Engineer: What is the starting design, and how does it sit on its target?

The target is the acetolactate synthase small subunit: MRHVISLLIENESGALSRVSGLFSARGYNIESLTVAPTEDASMSRMTIVTSGSDDIIEQITKQLNKLVEVIKVVDISESAHIERELMITKVRATGKDRDEMKRMADIFRARVIDVTDTSYVIELTGNQSKLDAFIDAIEPALILEIVRSGVCGIGRGDRILKV

The binder is an 82-residue minibinder: NEAEKKWKKLEKQAIELQDDYEEKLEKNSEKMDKRNVKKSMKKEEKLTKEFLREMRKLIKEMKKVLKEILEEEEEEEEEENQ

Folding the sequences together gives this model.
Amino acid sequence: MRHVISLLIENESGALSRVSGLFSARGYNIESLTVAPTEDASMSRMTIVTSGSDDIIEQITKQLNKLVEVIKVVDISESAHIERELMITKVRATGKDRDEMKRMADIFRARVIDVTDTSYVIELTGNQSKLDAFIDAIEPALILEIVRSGVCGIGRGDRILKV
Amino acid sequence: NEAEKKWKKLEKQAIELQDDYEEKLEKNSEKMDKRNVKKSMKKEEKLTKEFLREMRKLIKEMKKVLKEILEEEEEEEEEENQ
Repeated sequence: MRHVISLLIENESGALSRVSGLFSARGYNIESLTVAPTEDASMSRMTIVTSGSDDIIEQITKQLNKLVEVIKVVDISESAHIERELMITKVRATGKDRDEMKRMADIFRARVIDVTDTSYVIELTGNQSKLDAFIDAIEPALILEIVRSGVCGIGRGDRILKV
Repeated sequence: NEAEKKWKKLEKQAIELQDDYEEKLEKNSEKMDKRNVKKSMKKEEKLTKEFLREMRKLIKEMKKVLKEILEEEEEEEEEENQ
């Protein structure tokens, strides 16, 4: 079962390596990992998407909480939450494909953010399923490259992840 | 023309399918708590599979209509060049 785990971590040398090393050492799956500083430069917010049994997720949470640099761990997928991911796709846009790619971007309400004689770069933000649907709609031969940010997640309502 | 009218109708359907899916996901997420999380996750999986299946079907139909549009544009260009 898919889980979205949100962490608040200290920005110390090696903190990211210890978190990722925990997953690697125990063979836990990382489907997505994102990290960026918070408004407090000494701390970062990390989002990890993983799949596992309830026992595996419980083990992951307990082991993360034992790391010195990890301040808080919350499985935000256990309650009301929001997930978003940014995807940037470069596509071939020559001849008839040019009109097709513009129309596909419009269907998904994506943004064309770069244009050359032969290519478009298309930006789309949404949940993973919307991003997957967009890629599925485009003939594979037209896709030149895909860059995905990984998932960012936040709980709904008034609760906050702070020290 | 008729092909462009078909396209606009299908485009509206595709946008509505996305909005309906997103609304259903949001309502399911708003009700989520520790007591019902497994049930809510299963419902999300079902909604997602249905969305992807229906979206794929709709896009396939839209690509057929796009082919008609492009063929009509080619015919119009040939007539203008004669």

Analyst: Every structure and effect here is computed, with outcomes resting on a model's assessment of the interface rather than on measurement. Two binder helices lie against the target. Binder W7, M55, I59 and M62 cover a hydrophobic patch formed by target M104, I107 and F108, while binder F51 and L52 meet target A133. Salt bridges link binder E4, D19, E22 and E26 to target R103, R109, K130 and R156, respectively. The loop between the helices lies by target E78 and S79.

Engineer: What does the first step, M41K, do?

Analyst: It is predicted to bind more tightly. In the second helix, methionine rests against target M1 and S77. Lysine keeps those contacts and adds hydrogen bonds to target H3, S77 and the backbone of R2. This polar site probably suits a long chain ending in a hydrogen-bond donor. M41K enters the parent sequence.

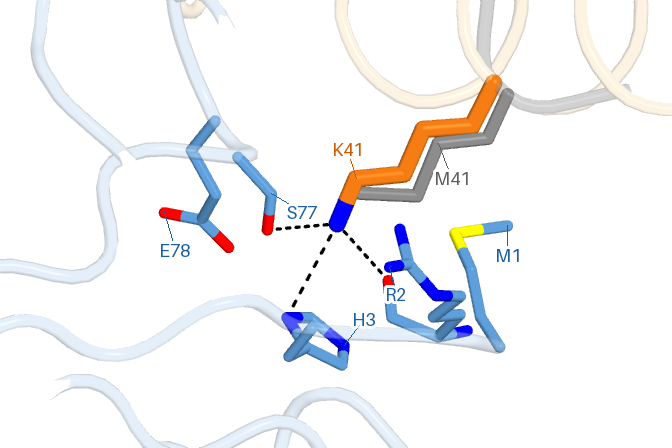
M41K beside target M1, R2, H3, S77 and E78, with the old side chain gray, the new one orange and target residues blue. The close-ups each come from a single predicted structure, whose polar contacts are dashed; a bond that most other predictions lack is treated as absent in the text.

Engineer: And M55A+I69D, both in the second helix?

Analyst: Predicted affinity is far lower. M55 lies against target F108, whereas alanine only grazes target M104 and I107. Aspartate loses I69's faint contact with target R103. The pose shifts, and despite new contacts with target R109 and K130, binder E4 loses its salt bridge and binder W7 loses target I107. Uncovering the hydrophobic patch is a plausible cause, but the replacements cannot be judged separately. Neither is kept.

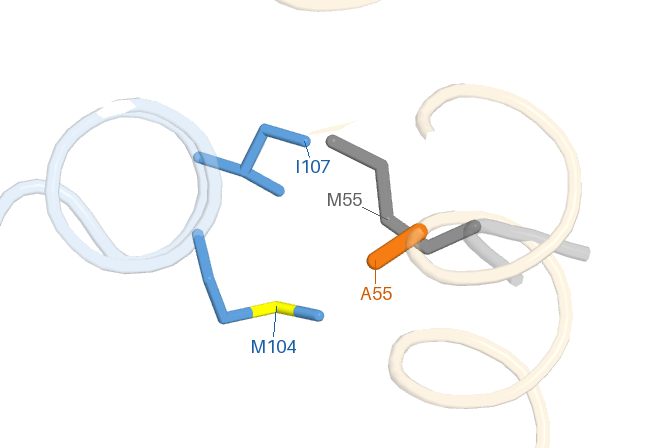
M55A near target M104 and I107, with the old binder laid onto the new pose.

Engineer: How does S29H fare in the first helix?

Analyst: Predicted affinity is about the same. Serine hydrogen-bonds to the backbone of target H81. Histidine rests against that residue, with a bond between their backbones. Binder L25 gains contact with target N127, but binder M32 and E74 lose some contact, so the changes may cancel. S29 stays.

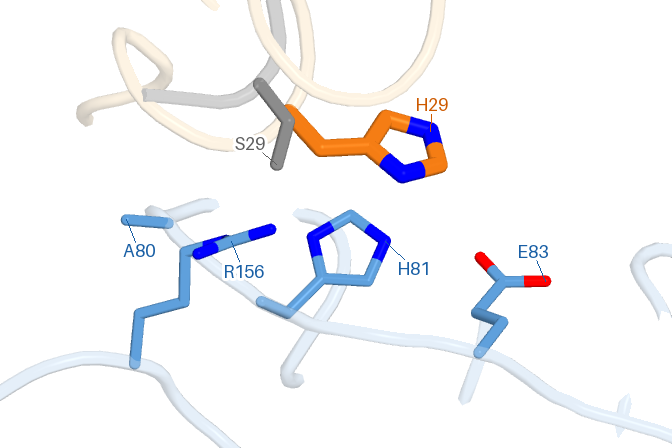
S29H with target A80, H81, E83 and R156.

Engineer: What about S29R at the same position?

Analyst: The modelled interface improves. Arginine makes the same H81 contacts as histidine, but also reaches target E83 and forms a salt bridge, while binder E26 gains one with target R84. Since histidine brings neither, charge pairing probably explains the difference, despite the nearby positive charge of target R2. S29R joins the parent sequence.

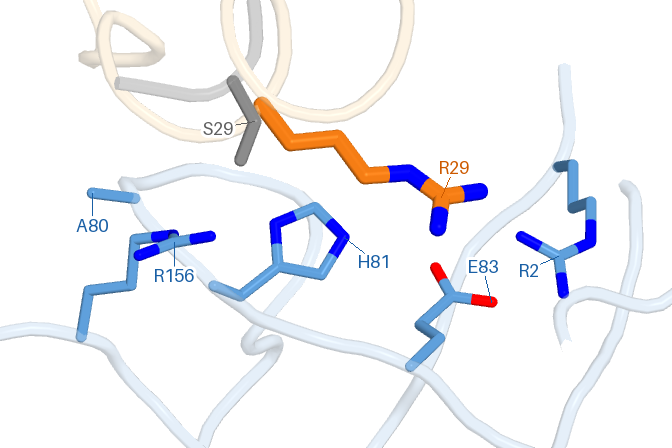
S29R with target R2, A80, H81, E83 and R156.

Engineer: Does L66F change anything?

Analyst: Expected affinity hardly moves. Leucine, in the second helix, lies against target E100 and R103, and phenylalanine extends that contact to D99. These charged neighbours may offer little reward for extra hydrophobic surface. The parent sequence keeps leucine.

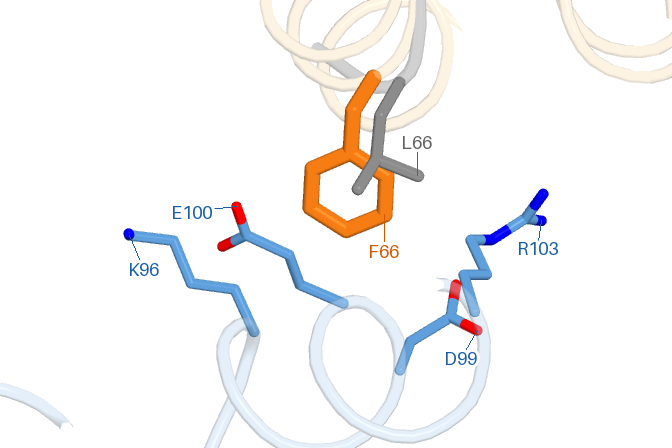
L66F among target K96, D99, E100 and R103.

Engineer: And L70V, a turn further along?

Analyst: The modelled interface is about as good as before. Leucine leans on target K96, which the shorter valine only brushes. That contact seems to contribute little, and the replacement is not retained.

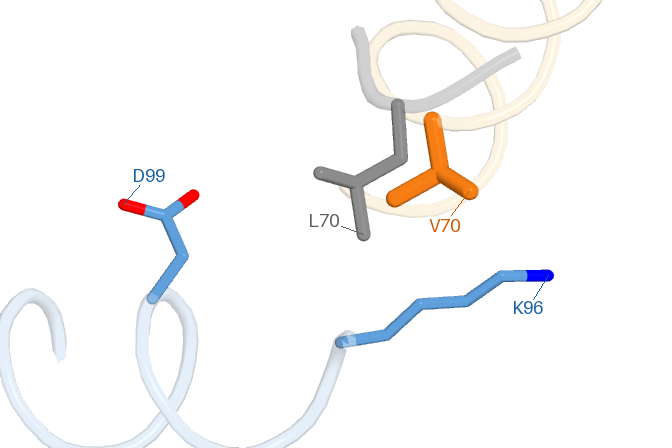
L70V near target K96 and D99.

Engineer: What happens with D33S+F51V?

Analyst: The pair is expected to reduce affinity. At loop position 33, both side chains just skim target E78 and S79. In the second helix, F51 covers target A133, but valine makes no lasting contact. Binder K34 gains a backbone hydrogen bond with target E78. Losing the ring is the likelier cause, although this step does not isolate it. Both are dropped.

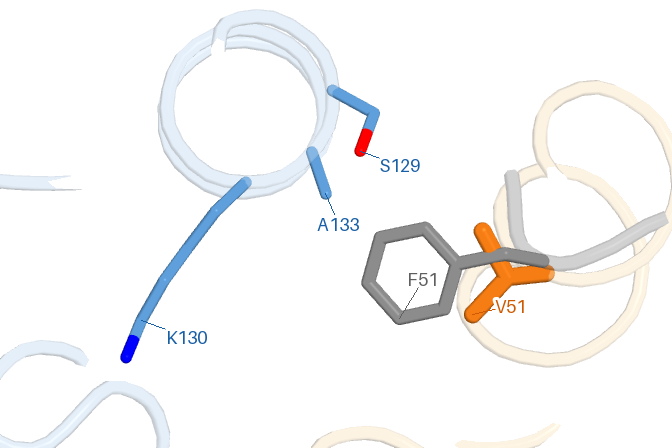
F51V near target S129, K130 and A133.

Engineer: And E30M+F51Q?

Analyst: That design is predicted to bind more weakly. In the first helix, methionine lies against target R156 as glutamate does, though without a complementary charge. Glutamine at 51 loses target A133, and binder M32 loses target H81. Either replacement could contribute, and neither is carried forward.

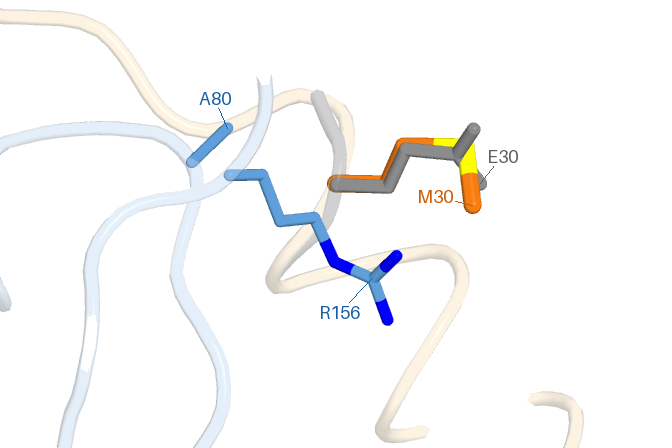
E30M beside target A80 and R156.

Engineer: What does I69V do?

Analyst: It leaves predicted affinity essentially unchanged. Isoleucine and valine both sit at the fringe, scarcely meeting target R103, so trimming a methyl group removes little. I69 stays.

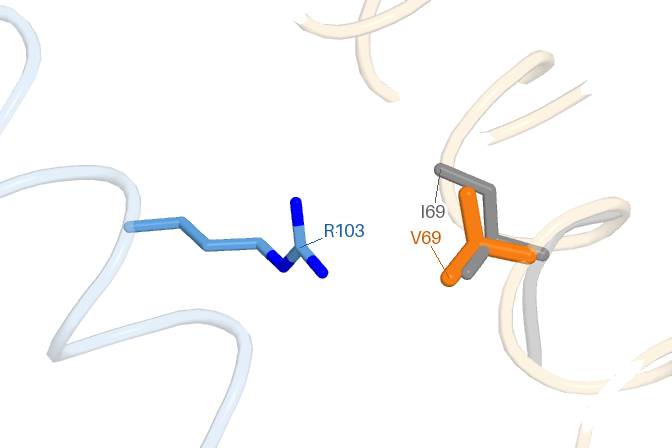
I69V near target R103.

Engineer: How about E74T, further down the second helix?

Analyst: No real change in affinity is expected. Glutamate lies against target K96 and forms a salt bridge, while threonine hardly reaches it. A peripheral charge pair may be worth little because water competes for both partners. The parent sequence keeps E74.

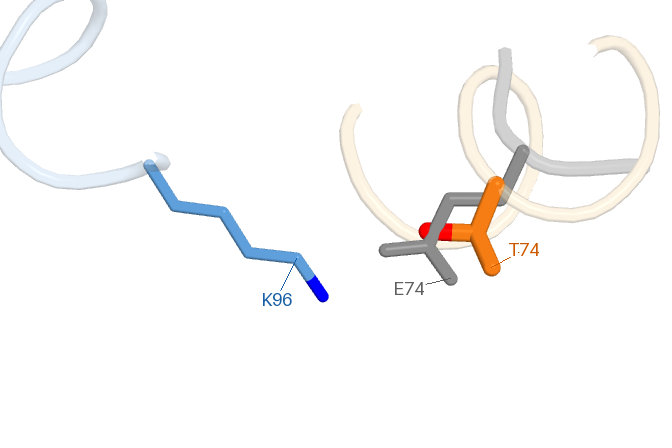
E74T near target K96.

Engineer: What comes of F51L+L52W?

Analyst: The modelled interface deteriorates. Both original residues contact target A133. Afterwards, leucine at 51 only brushes target S129, and tryptophan at 52 lies against target D132. Hydrophobicity alone apparently cannot substitute for fit here. Every design lacking F51 has lower predicted affinity, but each carries a second replacement, so its importance remains an inference. This pair is discarded.

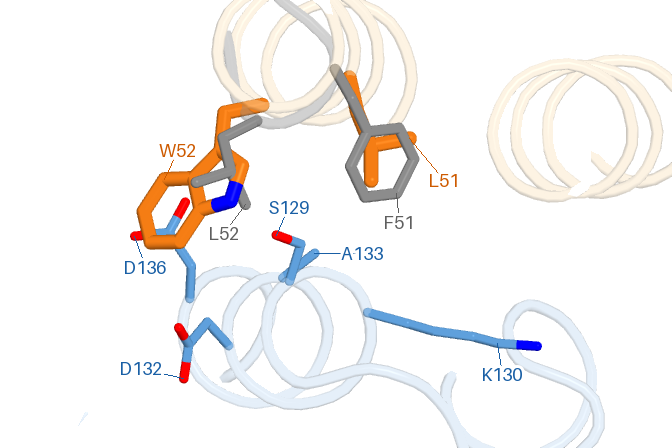
F51L+L52W with target S129, K130, D132, A133 and D136.

Engineer: And L70M?

Analyst: Predicted affinity holds roughly level. Methionine exchanges leucine's contact with target K96 for one with D99. That looks like an even trade, with no hydrogen bond added, and it is not kept.

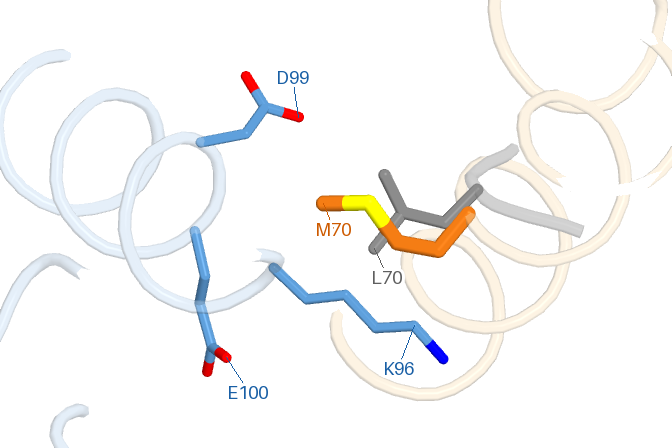
L70M with target K96, D99 and E100.

Engineer: What does M32R+L70W do?

Analyst: It is expected to enhance affinity. In the loop, M32 contacts target S79 and H81. Arginine lies along target E78 and S79, keeps the backbone bond with A80, and adds a hydrogen bond to the backbone of S77. At 70, tryptophan spans target K96 and E100 and hydrogen-bonds to D99, which leucine, valine and methionine side chains cannot do. Binder E26 also gains a hydrogen bond to target N127. Both new residues combine broad contact with a donor group, which plausibly suits these acidic surroundings, but neither can take the credit alone. Both enter the parent sequence.

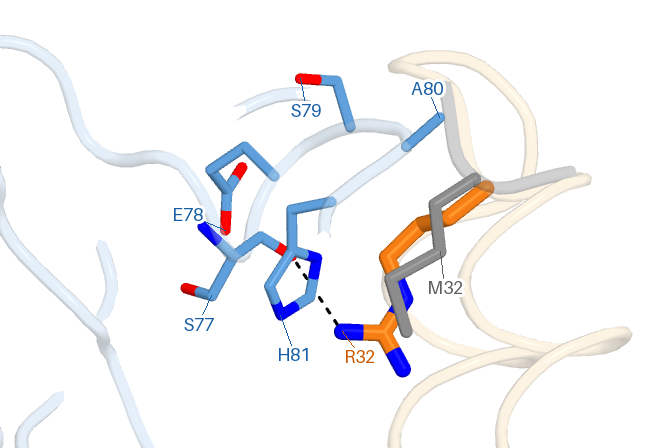
M32R beside target S77, E78, S79, A80 and H81.

Engineer: How does R56Y turn out?

Analyst: The model shows no clear difference in affinity. Arginine, in the second helix, forms a salt bridge with target D136, which tyrosine merely grazes. The bridge appears dispensable, though R56 stays.

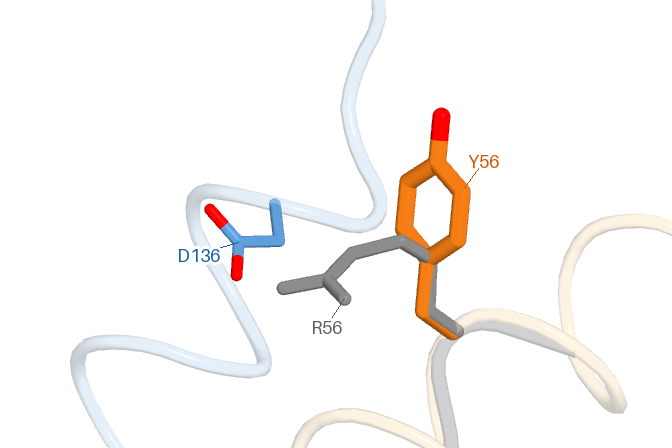
R56Y near target D136.

Engineer: What about I15W in the first helix?

Analyst: Predicted affinity is much the same. Isoleucine has only glancing contact with target I107 and R109. Tryptophan settles against both and hydrogen-bonds to the backbone at target D106 and I107. Binder E44 also comes near the like charge of target E83, but the contacts do not clearly explain the lack of benefit. I15 remains.

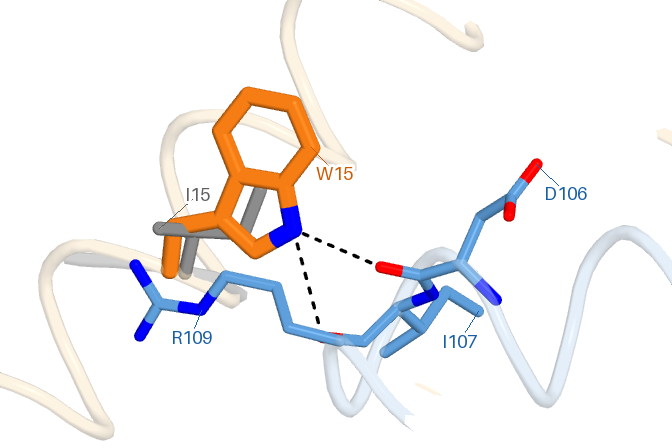
I15W with target D106, I107 and R109.

Engineer: And K34N in the loop?

Analyst: The modelled interface is effectively unaltered. Lysine and asparagine both scarcely meet target E78, so there is no established salt bridge to lose. The parent sequence keeps K34.

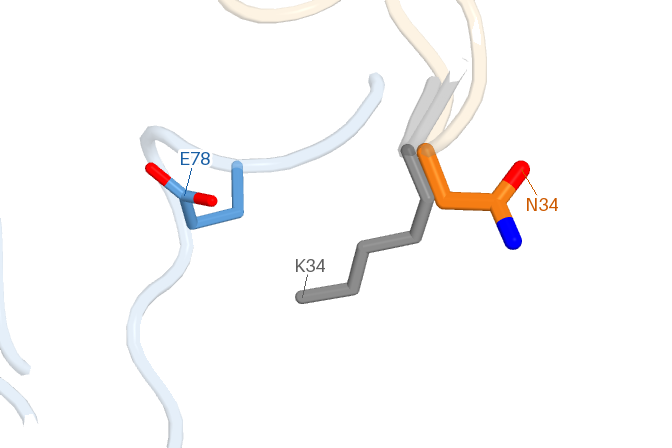
K34N near target E78.

Engineer: Which design comes out best overall?

Analyst: The one carrying S29R+M32R+M41K+L70W. It is predicted to bind far more tightly than the starting design, and its modelled interface is confident.

Its sequence is: NEAEKKWKKLEKQAIELQDDYEEKLEKNREKRDKRNVKKSKKKEEKLTKEFLREMRKLIKEMKKVLKEIWEEEEEEEEEENQ

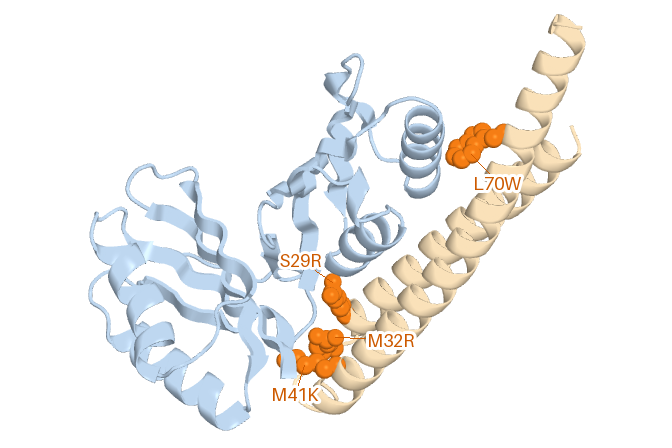
The final complex, with the target pale blue, the binder pale orange and the side chains that differ from the start as orange spheres.

Engineer: So what does this target want from a binder?

Analyst: The predictions favor a hydrophobic centre with polar anchors around it. Binder W7, M55, I59 and M62 cover target M104, I107 and F108, while F51 and L52 cover target A133. Acidic residues on the first helix meet the target's arginines and K130.

The clearest gains come from long, positive side chains: lysine at 41, hydrogen-bonding to target R2, H3 and S77, and arginine at 29, pairing with target E83. Arginine at 32 and tryptophan at 70, donating hydrogen bonds to target S77 and D99, are favored as a pair.

The predictions argue against shrinking M55 or disturbing F51 and L52, though that evidence comes from paired replacements. The salt bridges from binder positions 56 and 74 seem optional, and extra bulk at 15 or 66 adds contact without a predicted gain in affinity.